# A minibinder against the G domain of Era

The starting design is a 72-residue minibinder that lays its second and third helices against the Era-type G domain of GTPase Era from Buchnera aphidicola subsp. Schizaphis graminum. All structures and binding outcomes here are computed, not measured.

Target sequence: YCGYIAIVGKPNVGKSTLINEIIENEISITSKKKNTTQKNILGIKTKQLHQFIYVDTPGIYLNNEKDDSFKIIKSSILILFIVDRTVWKTDDEIVLNKIKKNKIPIICVINKIDKILDKSIILPHINFLLKKINPIEIIPISAKKRENIVLLENLIYPYLPN

Starting design: NEEAKEAKREIERIAEESGKKRLITFLEILDELKDGSPEKFKKQVERFKEAANILGVPVEKAVNRYEKAVLN

Predicted starting complex, target first:
């Protein structure tokens, strides 16, 4: 069994850092087949004979309809929508509207919470994102500090086919 | 404050029983704010209740006990 997990987020939101921490958190056998059709694979994690293929979707923010990112989204079992702290701008809104069309479950990940000095802004932003995105899960993390990474993995696991 | 700790543990139990364990991470954010101004803390308690309500986790009674214990 394998499942595609689409990673959506701005280039500097910490996508690569997060996926590297997820891959390093488990000892996994990475597929190195030469004939893979996915150029944007960030990592493959194997757990109990299941493969979780984490795929970047950079074309979503570039609004390039010919890019494979939209095809990746459509074939994904789960979307990780990664946002930077409490930043929500027009391009995030546009991207959200694009990905909501597919009716694929969205887990909202608020990254870089270790950089938020005034913690009082986090709960209001969680409420904003809950209403805006209507995600199946939302979780604040710090990929750099490895805060809540194991909890994020546990939120992902039940949505994967077995 | 032992009453606040007990109420916090009750919120955690309810979150786990509801399958919404991420609410515990929201609770830790709220708890970090308890030593600030009482008015600011009360606003954050309402934000936490709002998040719990959206997630469908029935914690309002336990959160009210927690708030009362922290502010007393």
């Amino acid at each position: 069994y394998c499942g595609y997990i689409a990673i959506v987020g701005k280039p500097n939101v910490g996508k690569s850092t997060l996926i590297n921490e997820i891959i390093e958190n488990e000892i996994s056998i990475t597929s190195k087949k030469k004939n893979t059709t996915q150029k944007n694979i960030l990592g493959i994690k194997t757990k109990q004979l299941h493969q979780f293929i984490y795929v970047d979707t950079p074309g979503i923010y570039l609004n390039n309809e010919k890019d494979d990112s939209f095809k990746i989204i459509k074939s994904s079992i789960l979307i990780l929508f990664i946002v930077d702290r409490t930043v929500w701008k027009t391009d995030d809104e546009i991207v959200l509207n694009k990905i909501k069309k597919n009716k694929i479950p969205i887990i909202c990940v608020i990254n870089k919470i270790d950089k938020i000095l005034d913690k009082s802004i986090i709960l209001p932003h969680i409420n904003f994102l809950l209403k805006k995105i209507n995600p199946i899960e939302i979780i604040p993390i710090s990929a750099k500090k490895r805060e809540n990474i194991v909890l994020l993995e546990n939120l992902i696991y039940p949505y994967l086919p077995n | 404050n032992e009453e606040a700790k007990e109420a916090k543990r009750e919120i955690e139990r309810i979150a786990e029983e509801s399958g919404k364990k991420r609410l515990i991470t929201f609770l830790e954010i709220l708890d970090e704010l308890k030593d600030g101004s009482p008015e600011k803390f009360k606003k954050q308690v309402e934000r936490f209740k709002e998040a719990a309500n959206i997630l469908g986790v029935p914690v309002e009674k336990a959160v009210n006990r927690y708030e009362k214990a922290v502010l007393n």

On binder helix 2, F26, I29 and L30 cover a hydrophobic patch formed by target I122, L123, I126 and P140, while binder R22 pairs with target E137. Helix 3 follows the target helix running from S120 to K131 and makes a mix of polar and nonpolar contacts. Each mutant is built from, and compared with, the incumbent, meaning the best design so far.

## Contacts with target L151 and N127

The first mutant carries K21L, on helix 2, where the lysine rests against target L151. The predicted effect is neutral for binding. Leucine meets the same residue, suggesting that the hydrocarbon stem of lysine already does that job. The starting design remains the incumbent.

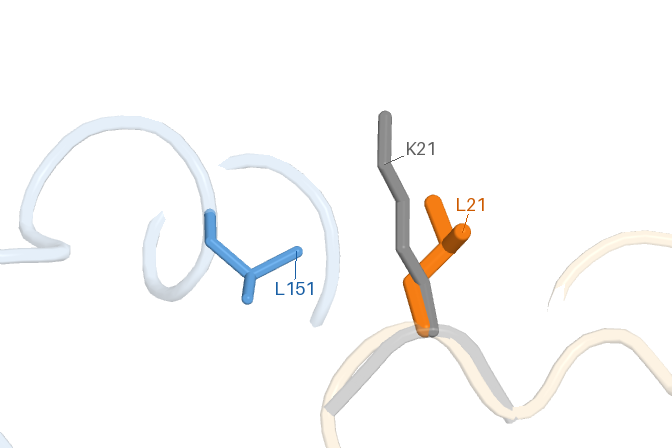
K21L beside target L151, with the old side chain in gray, the new one in orange and the target in blue. Throughout, dashed lines are the polar contacts of just the one model drawn; the text counts only contacts that most of the models share.

K21L+R47E adds a substitution on helix 3, where the arginine touches target P124 and hydrogen-bonds through its backbone to target N127. Predicted affinity improves. Binder E47 keeps both contacts, reaches target L123 and forms a further hydrogen bond to N127, while binder E50 loses its own. Since K21L alone made no clear difference, R47E probably supplies the gain, though the two may cooperate. Both are carried forward.

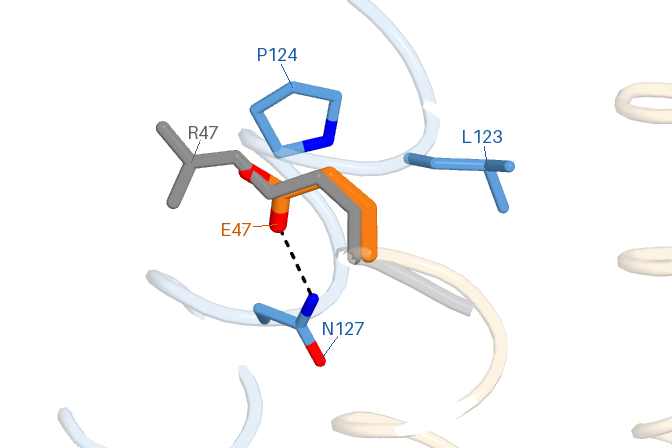
R47E with target L123, P124 and N127.

## The hydrophobic patch and its surroundings

I29L alters a helix 2 residue that sits against target I122, L123 and P140. In the model, the change seems to do nothing for binding. Leucine retains I122 and L123 but loses P140, and binder F26, L30 and E47 each shed a contact. Binder K40 gains one with target S120. The patch apparently tolerates some repacking, and the incumbent keeps I29.

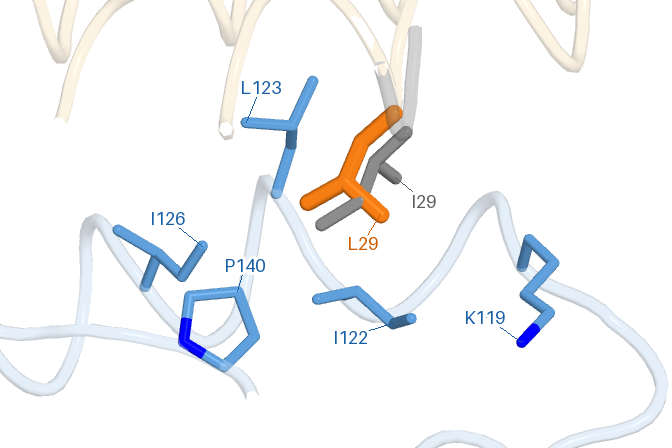
I29L among target K119, I122, L123, I126 and P140.

K43E reverses the charge of a helix 3 lysine that has no lasting contact with the target. The expectation is that binding stays as it was. Glutamate finds no partner either, which probably explains why the charge matters so little. K43 stays.

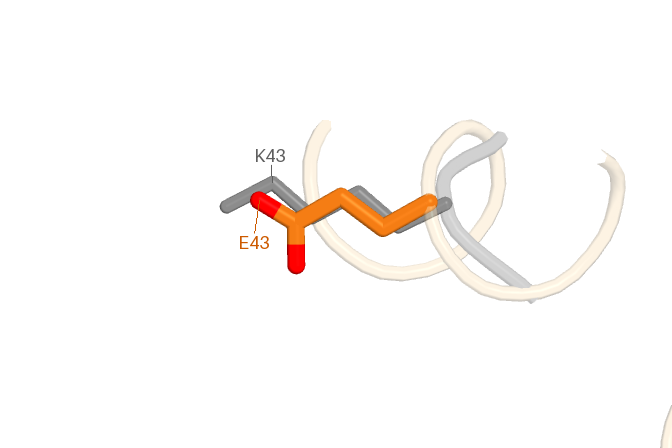
K43E, with no target residue near enough to be drawn.

L21H replaces the leucine that lies against target L151. Its computed effect on binding is neutral. Histidine only grazes L151, so this contact seems to contribute little: lysine, leucine and histidine all serve. L21 is retained.

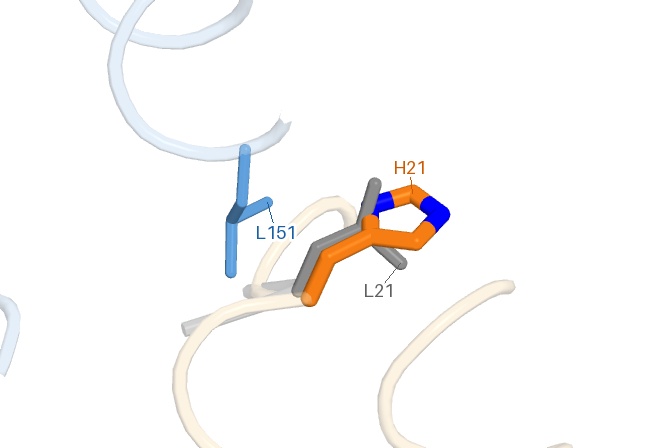
L21H beside target L151.

## Around target S120 and along helix 3

L33I changes the branching of a helix 2 side chain that meets target K119 and S120. Predicted affinity is essentially unchanged. Isoleucine holds only K119, and binder I29 and L30 slip off target L123, while binder Q44 picks up target P124. The contacts do not explain why these losses cost so little. The incumbent keeps L33.

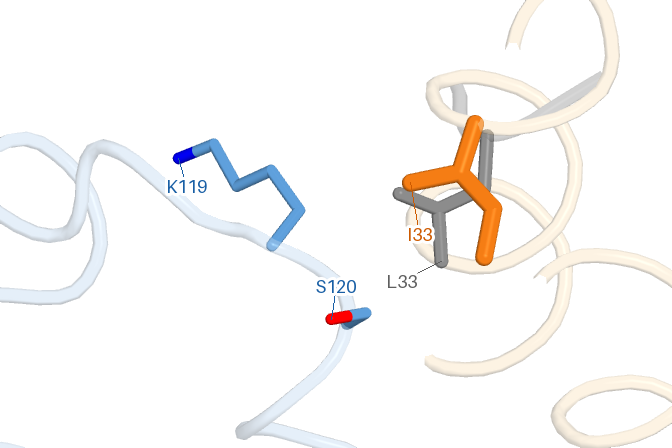
L33I with target K119 and S120.

Q44A trims a helix 3 glutamine that leans on target S120 and hydrogen-bonds to its backbone. The change seems to make no difference to modelled binding. Alanine gives up both interactions and just brushes target L123, while binder K40 moves against S120. A hydrogen bond near the surface competes with water, so this one may be worth little overall. Q44 stays.

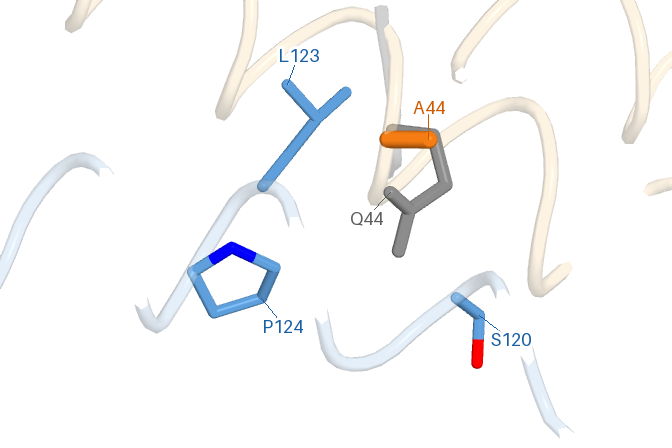
Q44A with target S120, L123 and P124.

Q44F+I54F puts aromatic rings in place of that glutamine and of a helix 3 isoleucine that contacts target L130 and K131. The prediction is that the pair weakens binding. Binder F44 touches target S120 without the hydrogen bond, and binder F54 keeps L130 but trades K131 for target N134. Since alanine showed the bond to be dispensable, ring bulk is a likelier cause, although this mutant cannot tell us at which position. Neither substitution is kept.

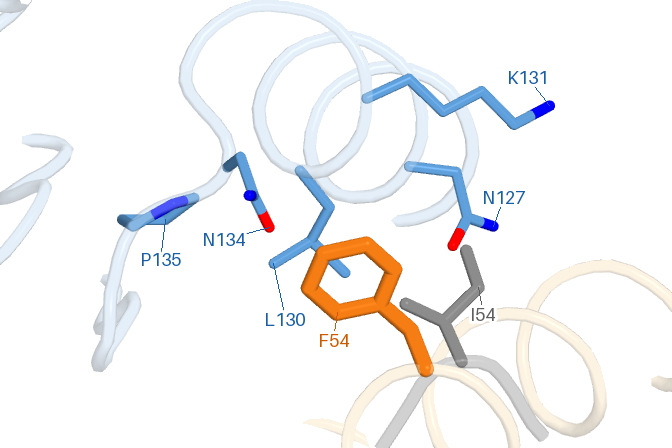
I54F with target N127, L130, K131, N134 and P135.

E32D+Q44N shortens two side chains by one carbon each: the helix 2 glutamate that skims target K119, and the glutamine bonded to target S120. The predicted effect is neutral for binding. Aspartate still skims K119 and asparagine preserves the hydrogen bond, so retaining the chemistry appears sufficient despite some contacts lost elsewhere. The incumbent stands.

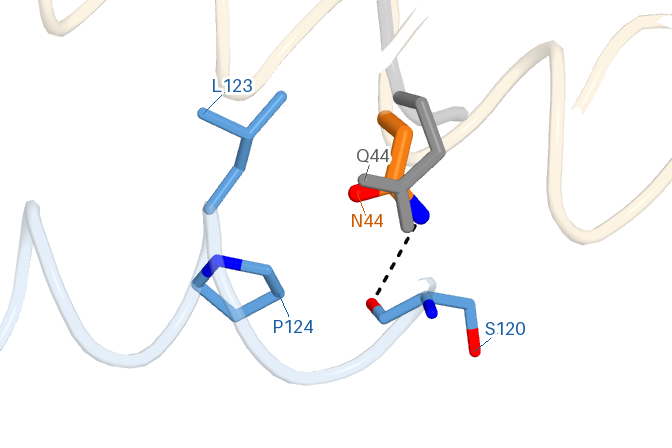
Q44N with target S120, L123 and P124.

## Helix 2 against the target strand

T25A shrinks a threonine that lies against target P140 and N148. Computed affinity improves. Alanine makes only glancing contact with target N148 and L151; elsewhere, binder K40 gains target S120 and binder L30 loses target L123. These contacts offer no clear explanation. A smaller residue may ease crowding or avoid burying a hydroxyl in this setting, and alanine generally suits a helix better. T25A joins the incumbent.

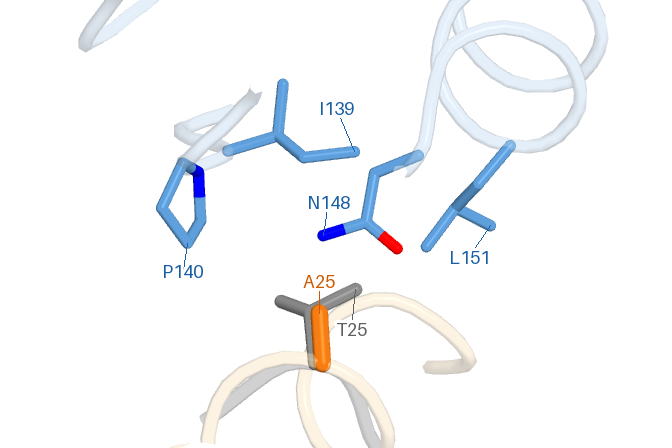
T25A with target I139, P140, N148 and L151.

R22G removes the side chain that forms a salt bridge with target E137. By prediction, the change seems to help. The backbones of binder G22 and L21 now hydrogen-bond to E137, and binder K20 both touches E137 and bonds to the backbone of target I136. Losing the arginine plausibly lets the main chain approach the target strand. That appears to outweigh the losses, which include the salt bridge from binder K40 to target D118. R22G is carried forward.

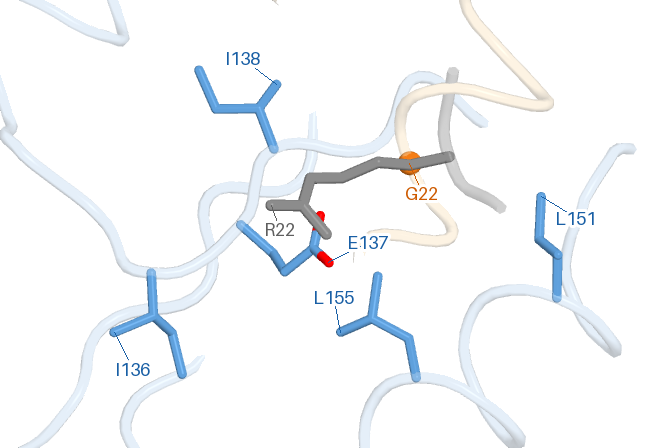
R22G with target I136, E137, I138, L151 and L155.

## Either side of target L123

Q44Y returns to the glutamine that hydrogen-bonds to the backbone of target S120. The expectation is that it weakens binding. Tyrosine loses the bond and lies across target S120 and L123, while binder F26 and L30 lose L123 and binder I29 regains it. Alanine and asparagine were tolerated here in an earlier incumbent, whereas both mutants with a ring fare worse, so a large aromatic probably disturbs the fit. Q44 stays.

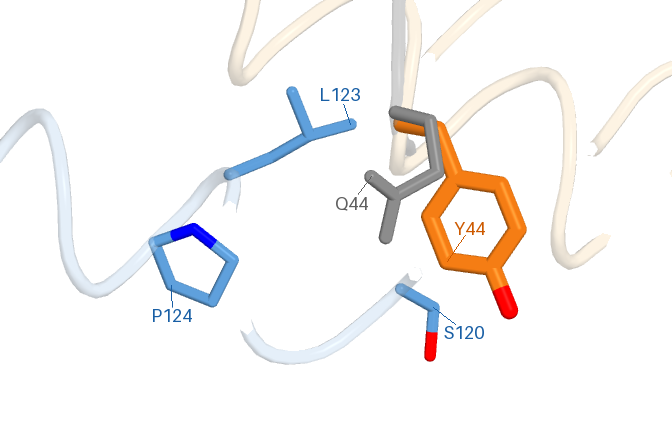
Q44Y with target S120, L123 and P124.

F26M replaces the helix 2 ring that spans target L123, I126, I138 and P140. The modelled effect is neutral for binding. Methionine reaches only L123 and I126, but binder I24 and A25 gain contacts with target L151 and N148, respectively, which may compensate. F26 is retained.

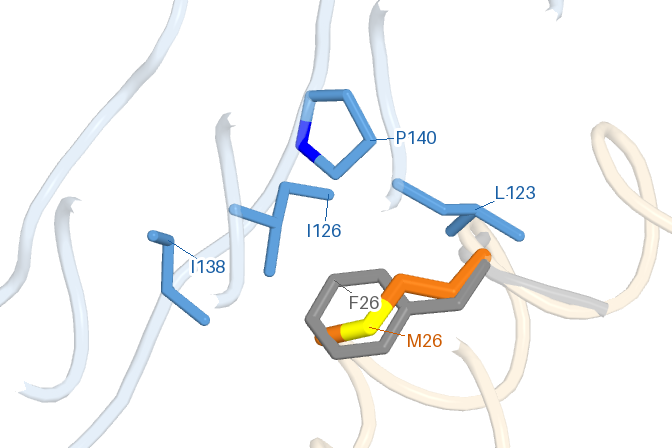
F26M with target L123, I126, I138 and P140.

F26I exchanges the same ring, at the middle of the patch, for a branched aliphatic side chain. Predicted affinity is about the same. Isoleucine covers target L123, I126 and P140, and binder I29 recovers L123. Together with methionine, this suggests that a sizeable hydrophobic group suffices without being aromatic. The incumbent is unchanged.

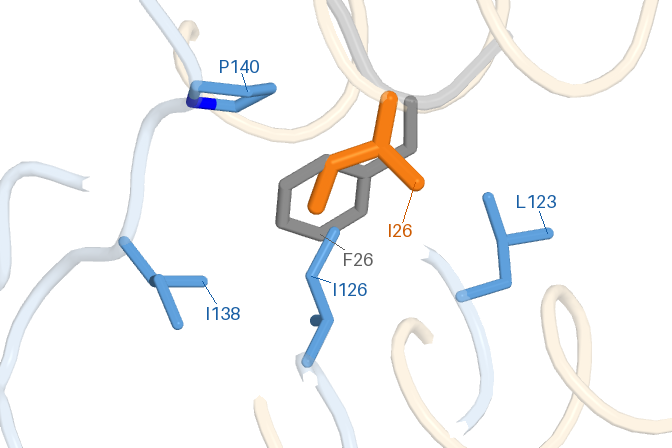
F26I with target L123, I126, I138 and P140.

A25T+F26I combines that ring replacement with a return to threonine at position 25, where alanine now touches target P140. The pair seems to do nothing to computed binding. Threonine contacts target I139, P140 and N148, while isoleucine holds target L123 and I126. Because F26I alone is also neutral, alanine's earlier advantage appears to depend on context; perhaps the smaller neighbors at binder positions 22 and 26 leave room for threonine. Neither substitution is adopted.

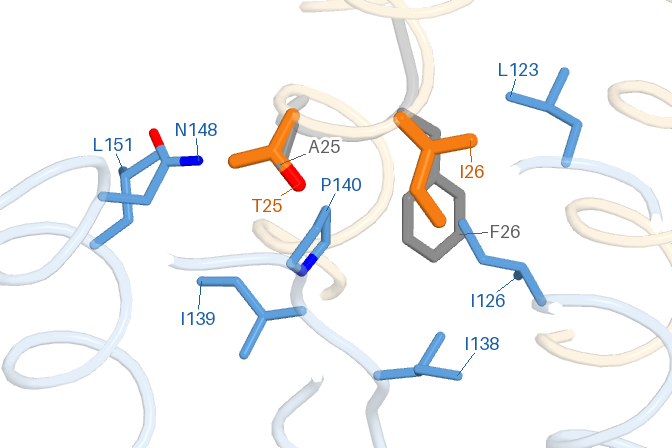
A25T+F26I with target L123, I126, I138, I139, P140, N148 and L151.

## The interface as a whole

The best design is the starting sequence with K21L+R22G+T25A+R47E, and its predicted binding is far better than that of the start.

Final design: NEEAKEAKREIERIAEESGKLGLIAFLEILDELKDGSPEKFKKQVEEFKEAANILGVPVEKAVNRYEKAVLN

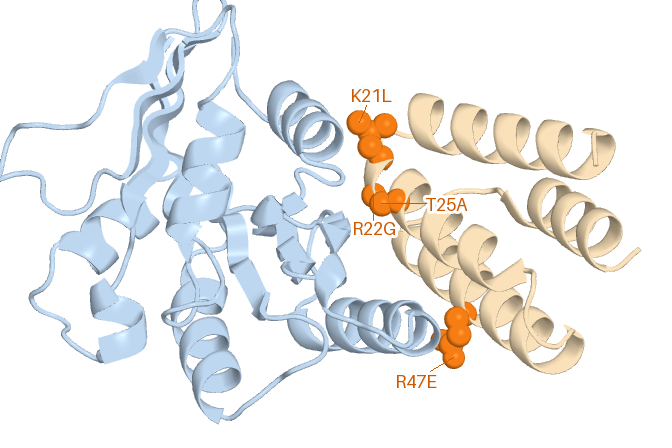
The final complex, with the target in pale blue, the binder in pale orange and the side chains that differ from the start as orange spheres.

The predictions favor a binder that covers target I122, L123, I126 and P140 with hydrophobic side chains at positions 26, 29 and 30, and extends toward target K119 and S120 with position 33. Exact shape matters little among the replacements tried at 26, 29 and 33. Near the target strand they favor small residues: glycine at binder position 22, which accompanies backbone hydrogen bonds to target E137, and alanine at 25, at least beside binder F26.

On helix 3, the favored arrangement has glutamate at 47 bonded to target N127, binder E50 paired with target K131, and binder I54 against target L130. Binder positions 21 and 43 are permissive, and 44 accepts a small or amide side chain. The predictions argue against an aromatic ring at 44, and a ring at 54 remains suspect, though it is untested alone.